# Antibody Fv against a Vibrio antibiotic biosynthesis monooxygenase

Target, antibiotic biosynthesis monooxygenase from Vibrio (possibly one domain of it): MTTLYVTAGLVLSSERPRQEVLAAMRQLTQATLTEPGCVSFEFLAHHADPSRFTLWERWDSEAALDAHYHKAHTRAYLSQGWTRIESLHKHYSLTSPEA

Starting Fv, VH then VL, each numbered sequentially along its chain: VH: EVKLLESGGGLVKPGGSLKLSCTASGINIGYIELSWVRQIPEKRLEWVASILRSGKTHYPDSVAGRFTISRDNVRNILYLQMSSLRSEDTALYYCARLFVNNYWGQGTLVTVSS VL: DIVMTQAAFSNPVTLGTSASISCRSTKSLSISIGLAFLYWYLQKPGQSPQLLIYQLFFLASGVPNRFSSSGSGTDFTLRISRVEAEDVGVYYCAQDQFFLYTFGGGTKLEIK

Everything said here about binding, structures and outcomes alike, is computed from structure predictions, not measured.

## 1. VH Y31H and VL F98L

The mutant combining VH Y31H in CDR-H1 with VL F98L in CDR-L3 is expected to leave affinity about unchanged, so the starting design remains the parent. VH Y31 packs against target E15, and H31 keeps that contact. VL F98 pairs backbone to backbone with target E86 and lies against S87; L98 hardly reaches E86. The contacts show a loss at VL 98 without a matching predicted penalty, and they don't explain why.

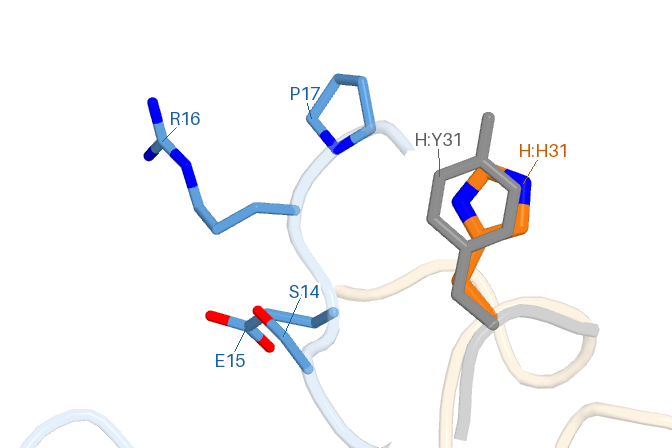
Close-up of VH Y31H near target S14, E15, R16 and P17, with the old side chain gray, the new one orange and the target's residues blue. Only one of the repeated predictions is pictured each time, with dashes for its possible hydrogen bonds; the text follows the consensus of the predictions, so the two can differ.

## 2. VH I32Y and VL F99E

With VH I32Y in CDR-H1 and VL F99E in CDR-L3, the mutant comes out behind in the prediction, and neither substitution is kept. VH Y32 still packs on target E15 and adds a hydrogen bond to it. VL F99 had covered target V11, R84 and E86; E99 instead forms a salt bridge with R52 and sits close to E86, a like charge. A likely reason is that one new salt bridge doesn't repay the lost aromatic packing and the repulsion from E86, though the pair was tested only together.

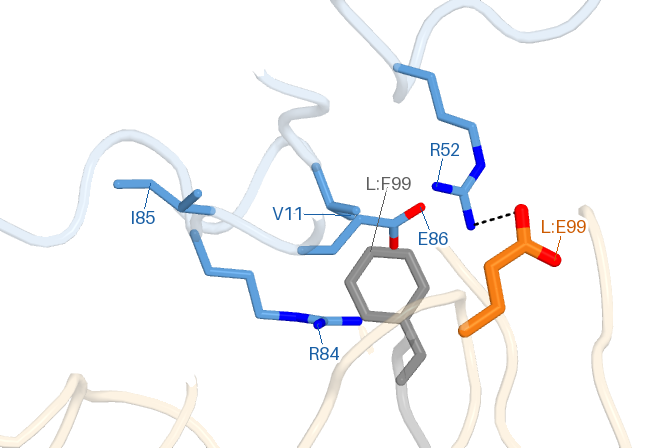
Close-up of VL F99E with target V11, R52, R84, I85 and E86.

## 3. VH K56R and VL L35Y

VH K56R in CDR-H2 and VL L35Y in CDR-L1 together give a mutant that outperforms the parent in silico; both are carried forward, and this becomes the new parent. VH R56 remains near target R52, a like charge, but now also packs on it. VL Y35 keeps L35's contacts with target Y69 and L78 and adds I85. Nearby, VL I31 gains contact with L88 and a backbone hydrogen bond to K90, while VH Y103 loses its hydrogen bond to E15. The larger, aromatic tyrosine probably suits this mostly nonpolar patch, but the gain can't be divided between the two substitutions.

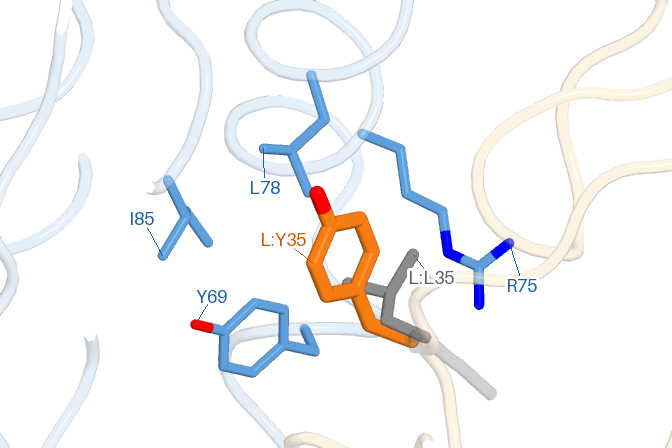
Close-up of VL L35Y with target Y69, R75, L78 and I85.

## 4. VH Y31R and VH S54K

The mutant carrying VH Y31R in CDR-H1 and VH S54K in CDR-H2 is expected to reduce affinity by a large margin, so the parent stands. On paper little is lost. R31 packs on target E15 as Y31 did, and K54 packs on S51, which S54 only grazed. VL F98 even regains its backbone pairing with E86. The modelled contacts don't account for the size of the drop, nor do they show which substitution causes it.

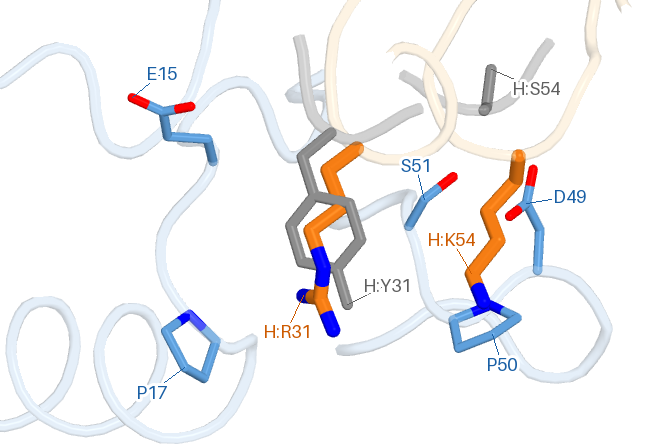
Close-up of VH Y31R and VH S54K with target E15, P17, D49, P50 and S51.

## 5. VH Y31H and VH F99I

VH Y31H returns, now beside VH F99I in CDR-H3, and this mutant underperforms the parent in silico; neither substitution is kept. H31 again packs on target E15, just as Y31 does. VH F99 packs on target G81 and R84, whereas I99 holds only R84. VL S32 also loses its contact with D66. The smaller, non-aromatic side chain at VH 99 may cover too little of this surface, although H31 could contribute to the deficit.

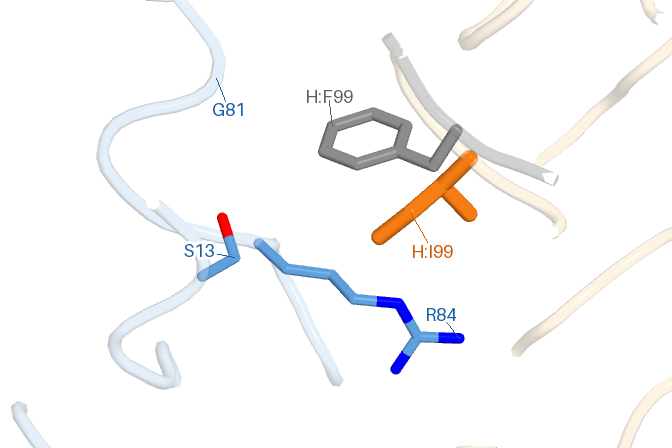
Close-up of VH F99I with target S13, G81 and R84.

## 6. VH N101K and VL G34S

Pairing VH N101K in CDR-H3 with VL G34S in CDR-L1 gives a mutant that is expected to enhance affinity, and it replaces the parent with both substitutions in place. VH N101 had no steady contact; K101 forms a salt bridge with target E15. VL G34 only brushed target H70 and R75, while S34 hydrogen-bonds to H70 and, through its backbone, to D66. VH R97 trades a hydrogen bond to the backbone of S13 for a salt bridge with E15, and VL S32 gains a hydrogen bond to D66. New polar and charged partners on both chains plausibly explain the result, but their shares are unknown.

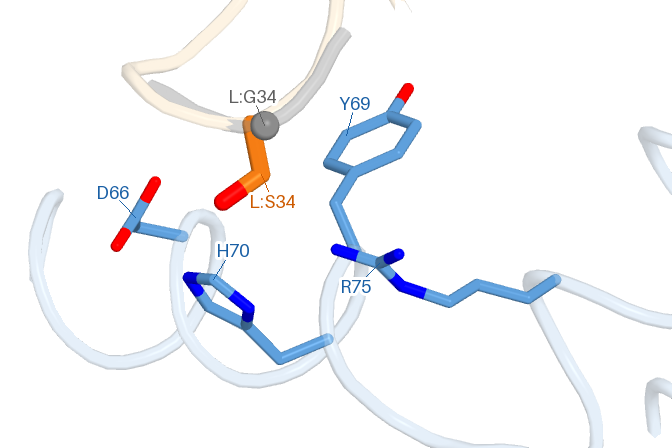
Close-up of VL G34S with target D66, Y69, H70 and R75.

## 7. VH F99T and VL F58I

VH F99T in CDR-H3 and VL F58I in CDR-L2 make a mutant that falls far behind the parent in the prediction, and both are dropped. VH F99 packs on target G81 and R84; T99 scarcely meets R84. VL F58 packs on target R75, L78 and S79, and I58 gives up R75. Both substitutions replace an aromatic ring with something smaller, so lost packing is the likely cause, with no way to say which position matters more.

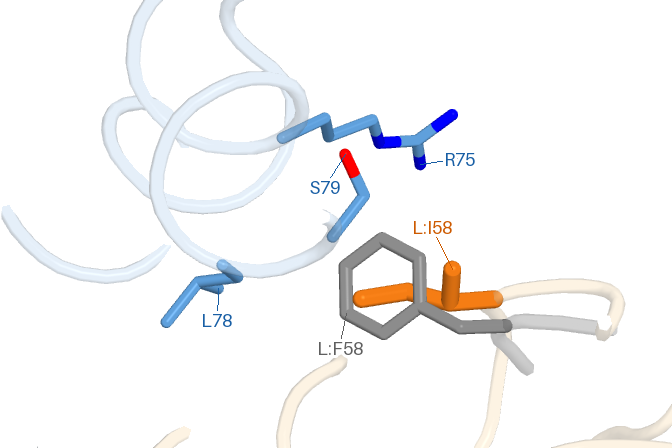
Close-up of VL F58I with target R75, L78 and S79.

## 8. VH E33Y and VH R97K

For the mutant with VH E33Y in CDR-H1 and VH R97K in CDR-H3, predicted affinity drops heavily, and the parent is unchanged. VH E33 forms a salt bridge with target R84; Y33 replaces it with a hydrogen bond and packing. VH R97 has a salt bridge with target E15, which K97 barely approaches despite having the same charge. VH R56 also shifts from D49 and S51 to E86. Losing two salt bridges at once probably hurts, but the test doesn't separate them.

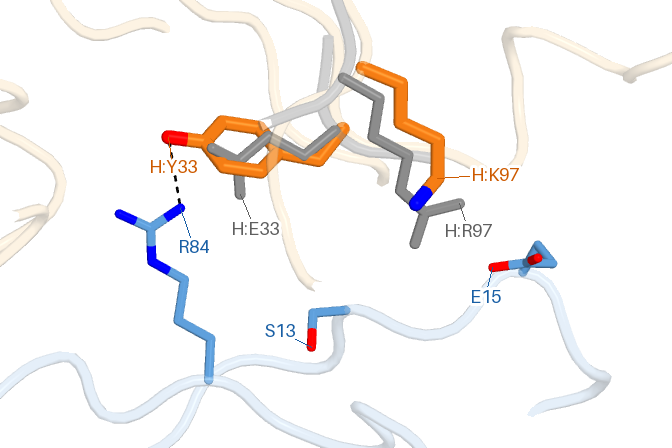
Close-up of VH E33Y and VH R97K with target S13, E15 and R84.

## 9. VL S32N and VL Y54H

VL S32N in CDR-L1 and VL Y54H in the framework are both discarded, since the mutant comes out behind the parent in the prediction. VL S32 hydrogen-bonds to target D66 and packs on it; N32 turns to Y69 instead. VL Y54 hydrogen-bonds to the backbone of target S79 and packs there, while H54 keeps only the packing. VL Q55 gains a hydrogen bond to the backbone of L78. The two lost hydrogen bonds are a reasonable explanation, taken together.

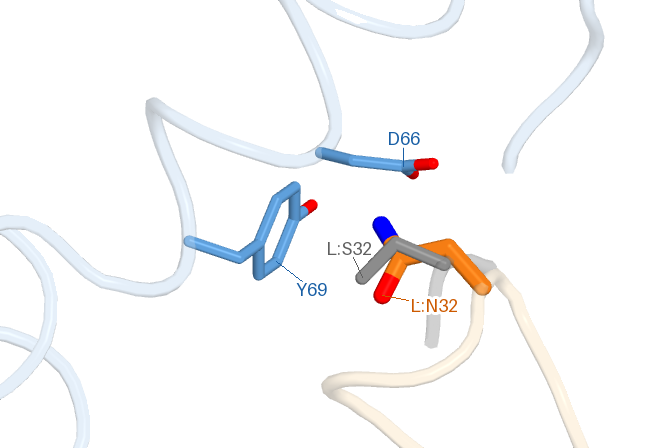
Close-up of VL S32N with target D66 and Y69.

## 10. VH R56L and VL S32H

Combining VH R56L in CDR-H2 with VL S32H in CDR-L1 is expected to reduce affinity, and the parent is retained. VH R56 has a salt bridge with target D49, a hydrogen bond to S51 and packing on R52; L56 merely grazes R52. VL H32, like N32 before it, packs on target Y69 and loses D66. VL I33 loses its contacts with D66 as well. Leucine can't replace arginine's charge, which probably costs something here, alongside the loss at VL 32.

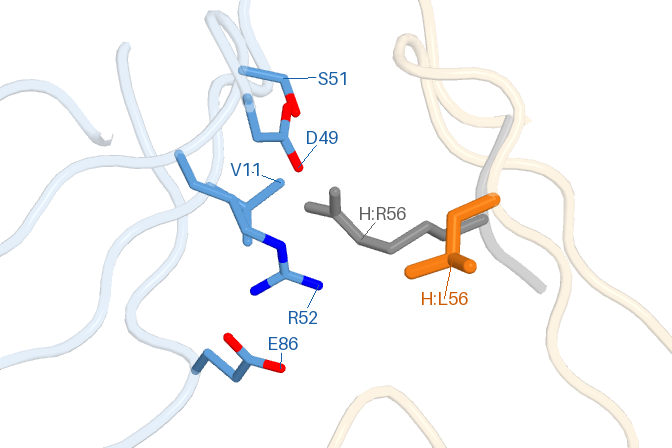
Close-up of VH R56L with target V11, D49, S51, R52 and E86.

## 11. VL Y35L and VL F58S

The mutant with VL Y35L in CDR-L1 and VL F58S in CDR-L2 underperforms the parent in silico by a wide margin, so neither substitution goes forward. VL Y35 packs on target Y69 and L78; L35 holds only Y69. VL F58 spans target R75, L78 and S79, and S58 has no steady contact at all. Small, polar serine is a poor stand-in for phenylalanine in a packing role, and that loss likely adds to the one at VL 35.

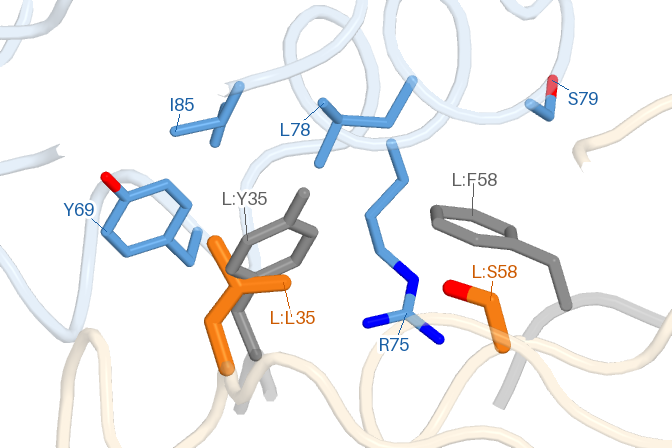
Close-up of VL Y35L and VL F58S with target Y69, R75, L78, S79 and I85.

## 12. VH Y31L and VL S32N

VL S32N appears again, this time with VH Y31L in CDR-H1, and the mutant comes out behind in the prediction; the parent keeps its place. VH L31 packs on target E15, as Y31 does. VL N32 once more exchanges the D66 hydrogen bond for packing on Y69, and VL I31 loses its own contact with Y69. The visible loss is on the VL side, which makes the D66 bond the likelier factor, though L31 isn't cleared.

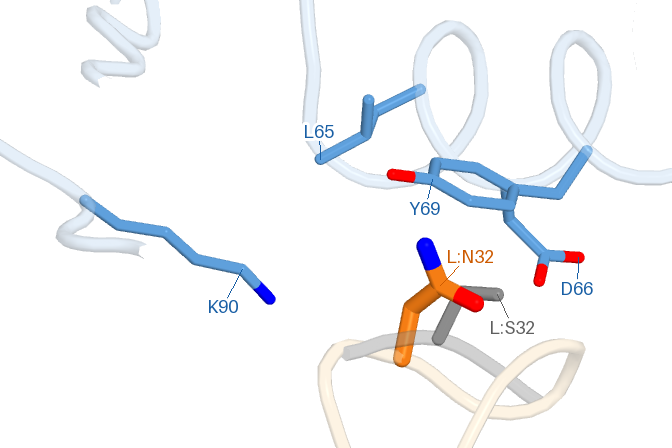
Close-up of VL S32N with target L65, D66, Y69 and K90.

## 13. VH Y31K and VL Q97N

VH Y31K in CDR-H1 and VL Q97N in CDR-L3 yield a mutant that outperforms the parent in silico, and it becomes the new parent with both substitutions. VH K31 packs on target E15, as Y31 did. VL N97, like Q97, has no steady contact. Elsewhere, VL I33 reaches E62, VL F57 reaches H70 and VL F98 reaches L88, while VH K101 loses its salt bridge with E15. A positive charge beside E15 may help, but R31 fared badly alongside S54K, so charge alone doesn't settle the matter.

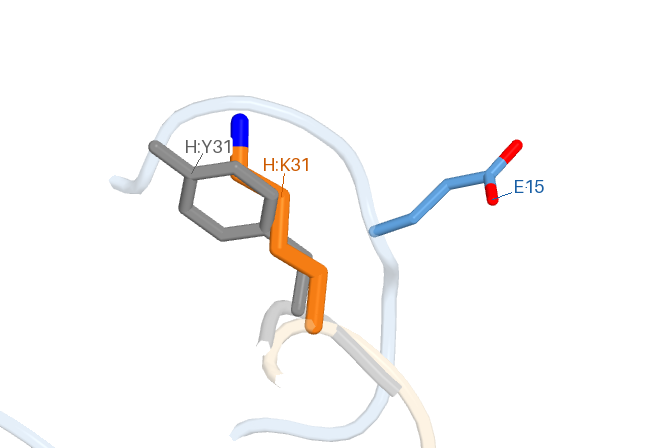
Close-up of VH Y31K with target E15.

## 14. VH R56W and VL Y54H

With VH R56W in CDR-H2 and VL Y54H in the framework, the mutant is expected to reduce affinity, and the parent stays. VH R56 now has its salt bridge with target E86; W56 only skims D49 and R52. VL H54 again packs on target S79 without the hydrogen bond to its backbone. VH K101 regains its salt bridge with E15, evidently not enough to compensate. Tryptophan brings size but no charge, a probable drawback at VH 56.

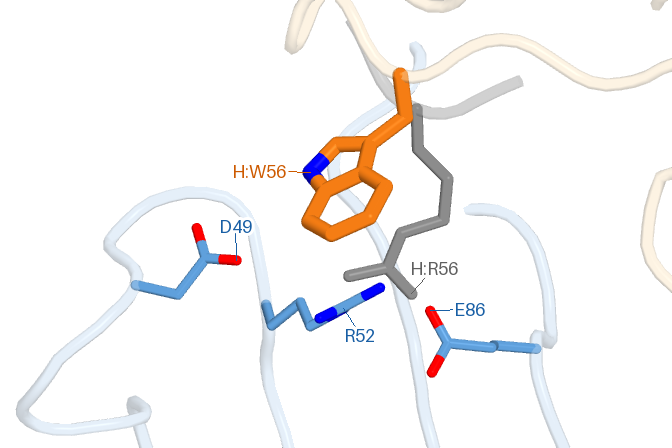
Close-up of VH R56W with target D49, R52 and E86.

## 15. VH I27L and VL Y35I

VH I27L in CDR-H1 and VL Y35I in CDR-L1 produce a mutant that comes out behind the parent in the prediction, and neither is kept. VH I27 had only a marginal contact with target E15, and L27 has none. VL I35 still packs on target Y69 and L78, but VL I33 loses E62 and VL F57 loses H70. Isoleucine lacks tyrosine's aromatic ring, which may matter beside Y69, though VH I27L can't be excluded.

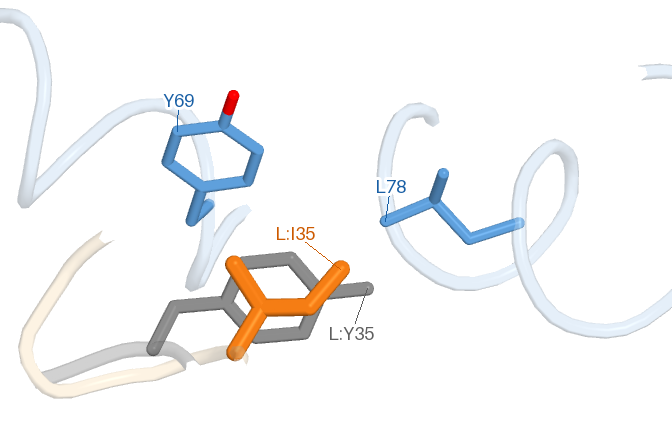
Close-up of VL Y35I with target Y69 and L78.

## Overall best

The best design is the mutant from section 13, carrying VH Y31K, K56R and N101K with VL G34S, L35Y and Q97N. It is predicted to bind far better than the starting design.

Final Fv, VH then VL: VH: EVKLLESGGGLVKPGGSLKLSCTASGINIGKIELSWVRQIPEKRLEWVASILRSGRTHYPDSVAGRFTISRDNVRNILYLQMSSLRSEDTALYYCARLFVKNYWGQGTLVTVSS VL: DIVMTQAAFSNPVTLGTSASISCRSTKSLSISISYAFLYWYLQKPGQSPQLLIYQLFFLASGVPNRFSSSGSGTDFTLRISRVEAEDVGVYYCAQDNFFLYTFGGGTKLEIK

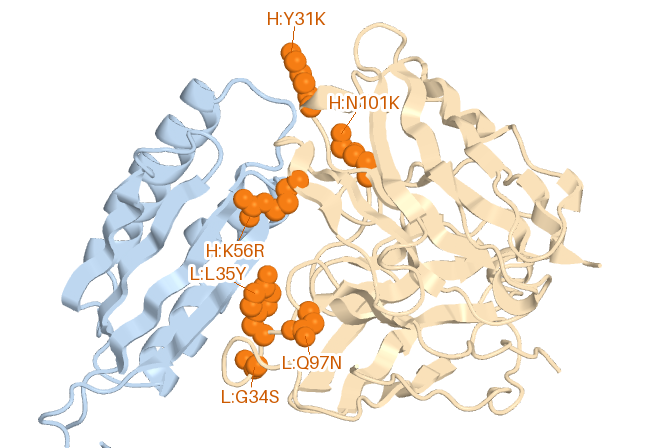
The whole final complex, target pale blue and binder pale orange, with the side chains that differ from the start as orange spheres.

## What this target wants from a binder

Substitutions were always tested in pairs, so these lessons are what the predictions favor, not isolated effects.

The VL side needs aromatic packing. Tyrosine at VL 35 is favored against target Y69 and L78, with leucine and isoleucine both behind. Phenylalanine is favored at VL 58, where isoleucine and serine accompany large drops, and at VL 99, where glutamate does poorly. On VH, F99 plays a similar role against R84; isoleucine and threonine there both come out behind.

Around this core, the target offers charges to match. Glutamate at VH 33 pairs with R84, and arginine at VH 56 can reach D49 or E86; leucine and tryptophan at VH 56 both go with losses. Near E15, arginine at VH 97 and lysine at VH 101 look useful, although the K101 salt bridge comes and goes between models. VH 31 is less clear: lysine is in the best design, histidine is tolerated in one pair, and arginine appears in a pair that does very badly.

Small polar contacts matter too. Serine at VL 32 and VL 34 suits D66 and H70, and asparagine or histidine at VL 32 loses the D66 hydrogen bond each time. Tyrosine at VL 54 is favored over histidine for its hydrogen bond to the backbone of S79.

The main things to avoid are shrinking the aromatic side chains, placing a negative charge near E86, and giving up a charged partner for a neutral one.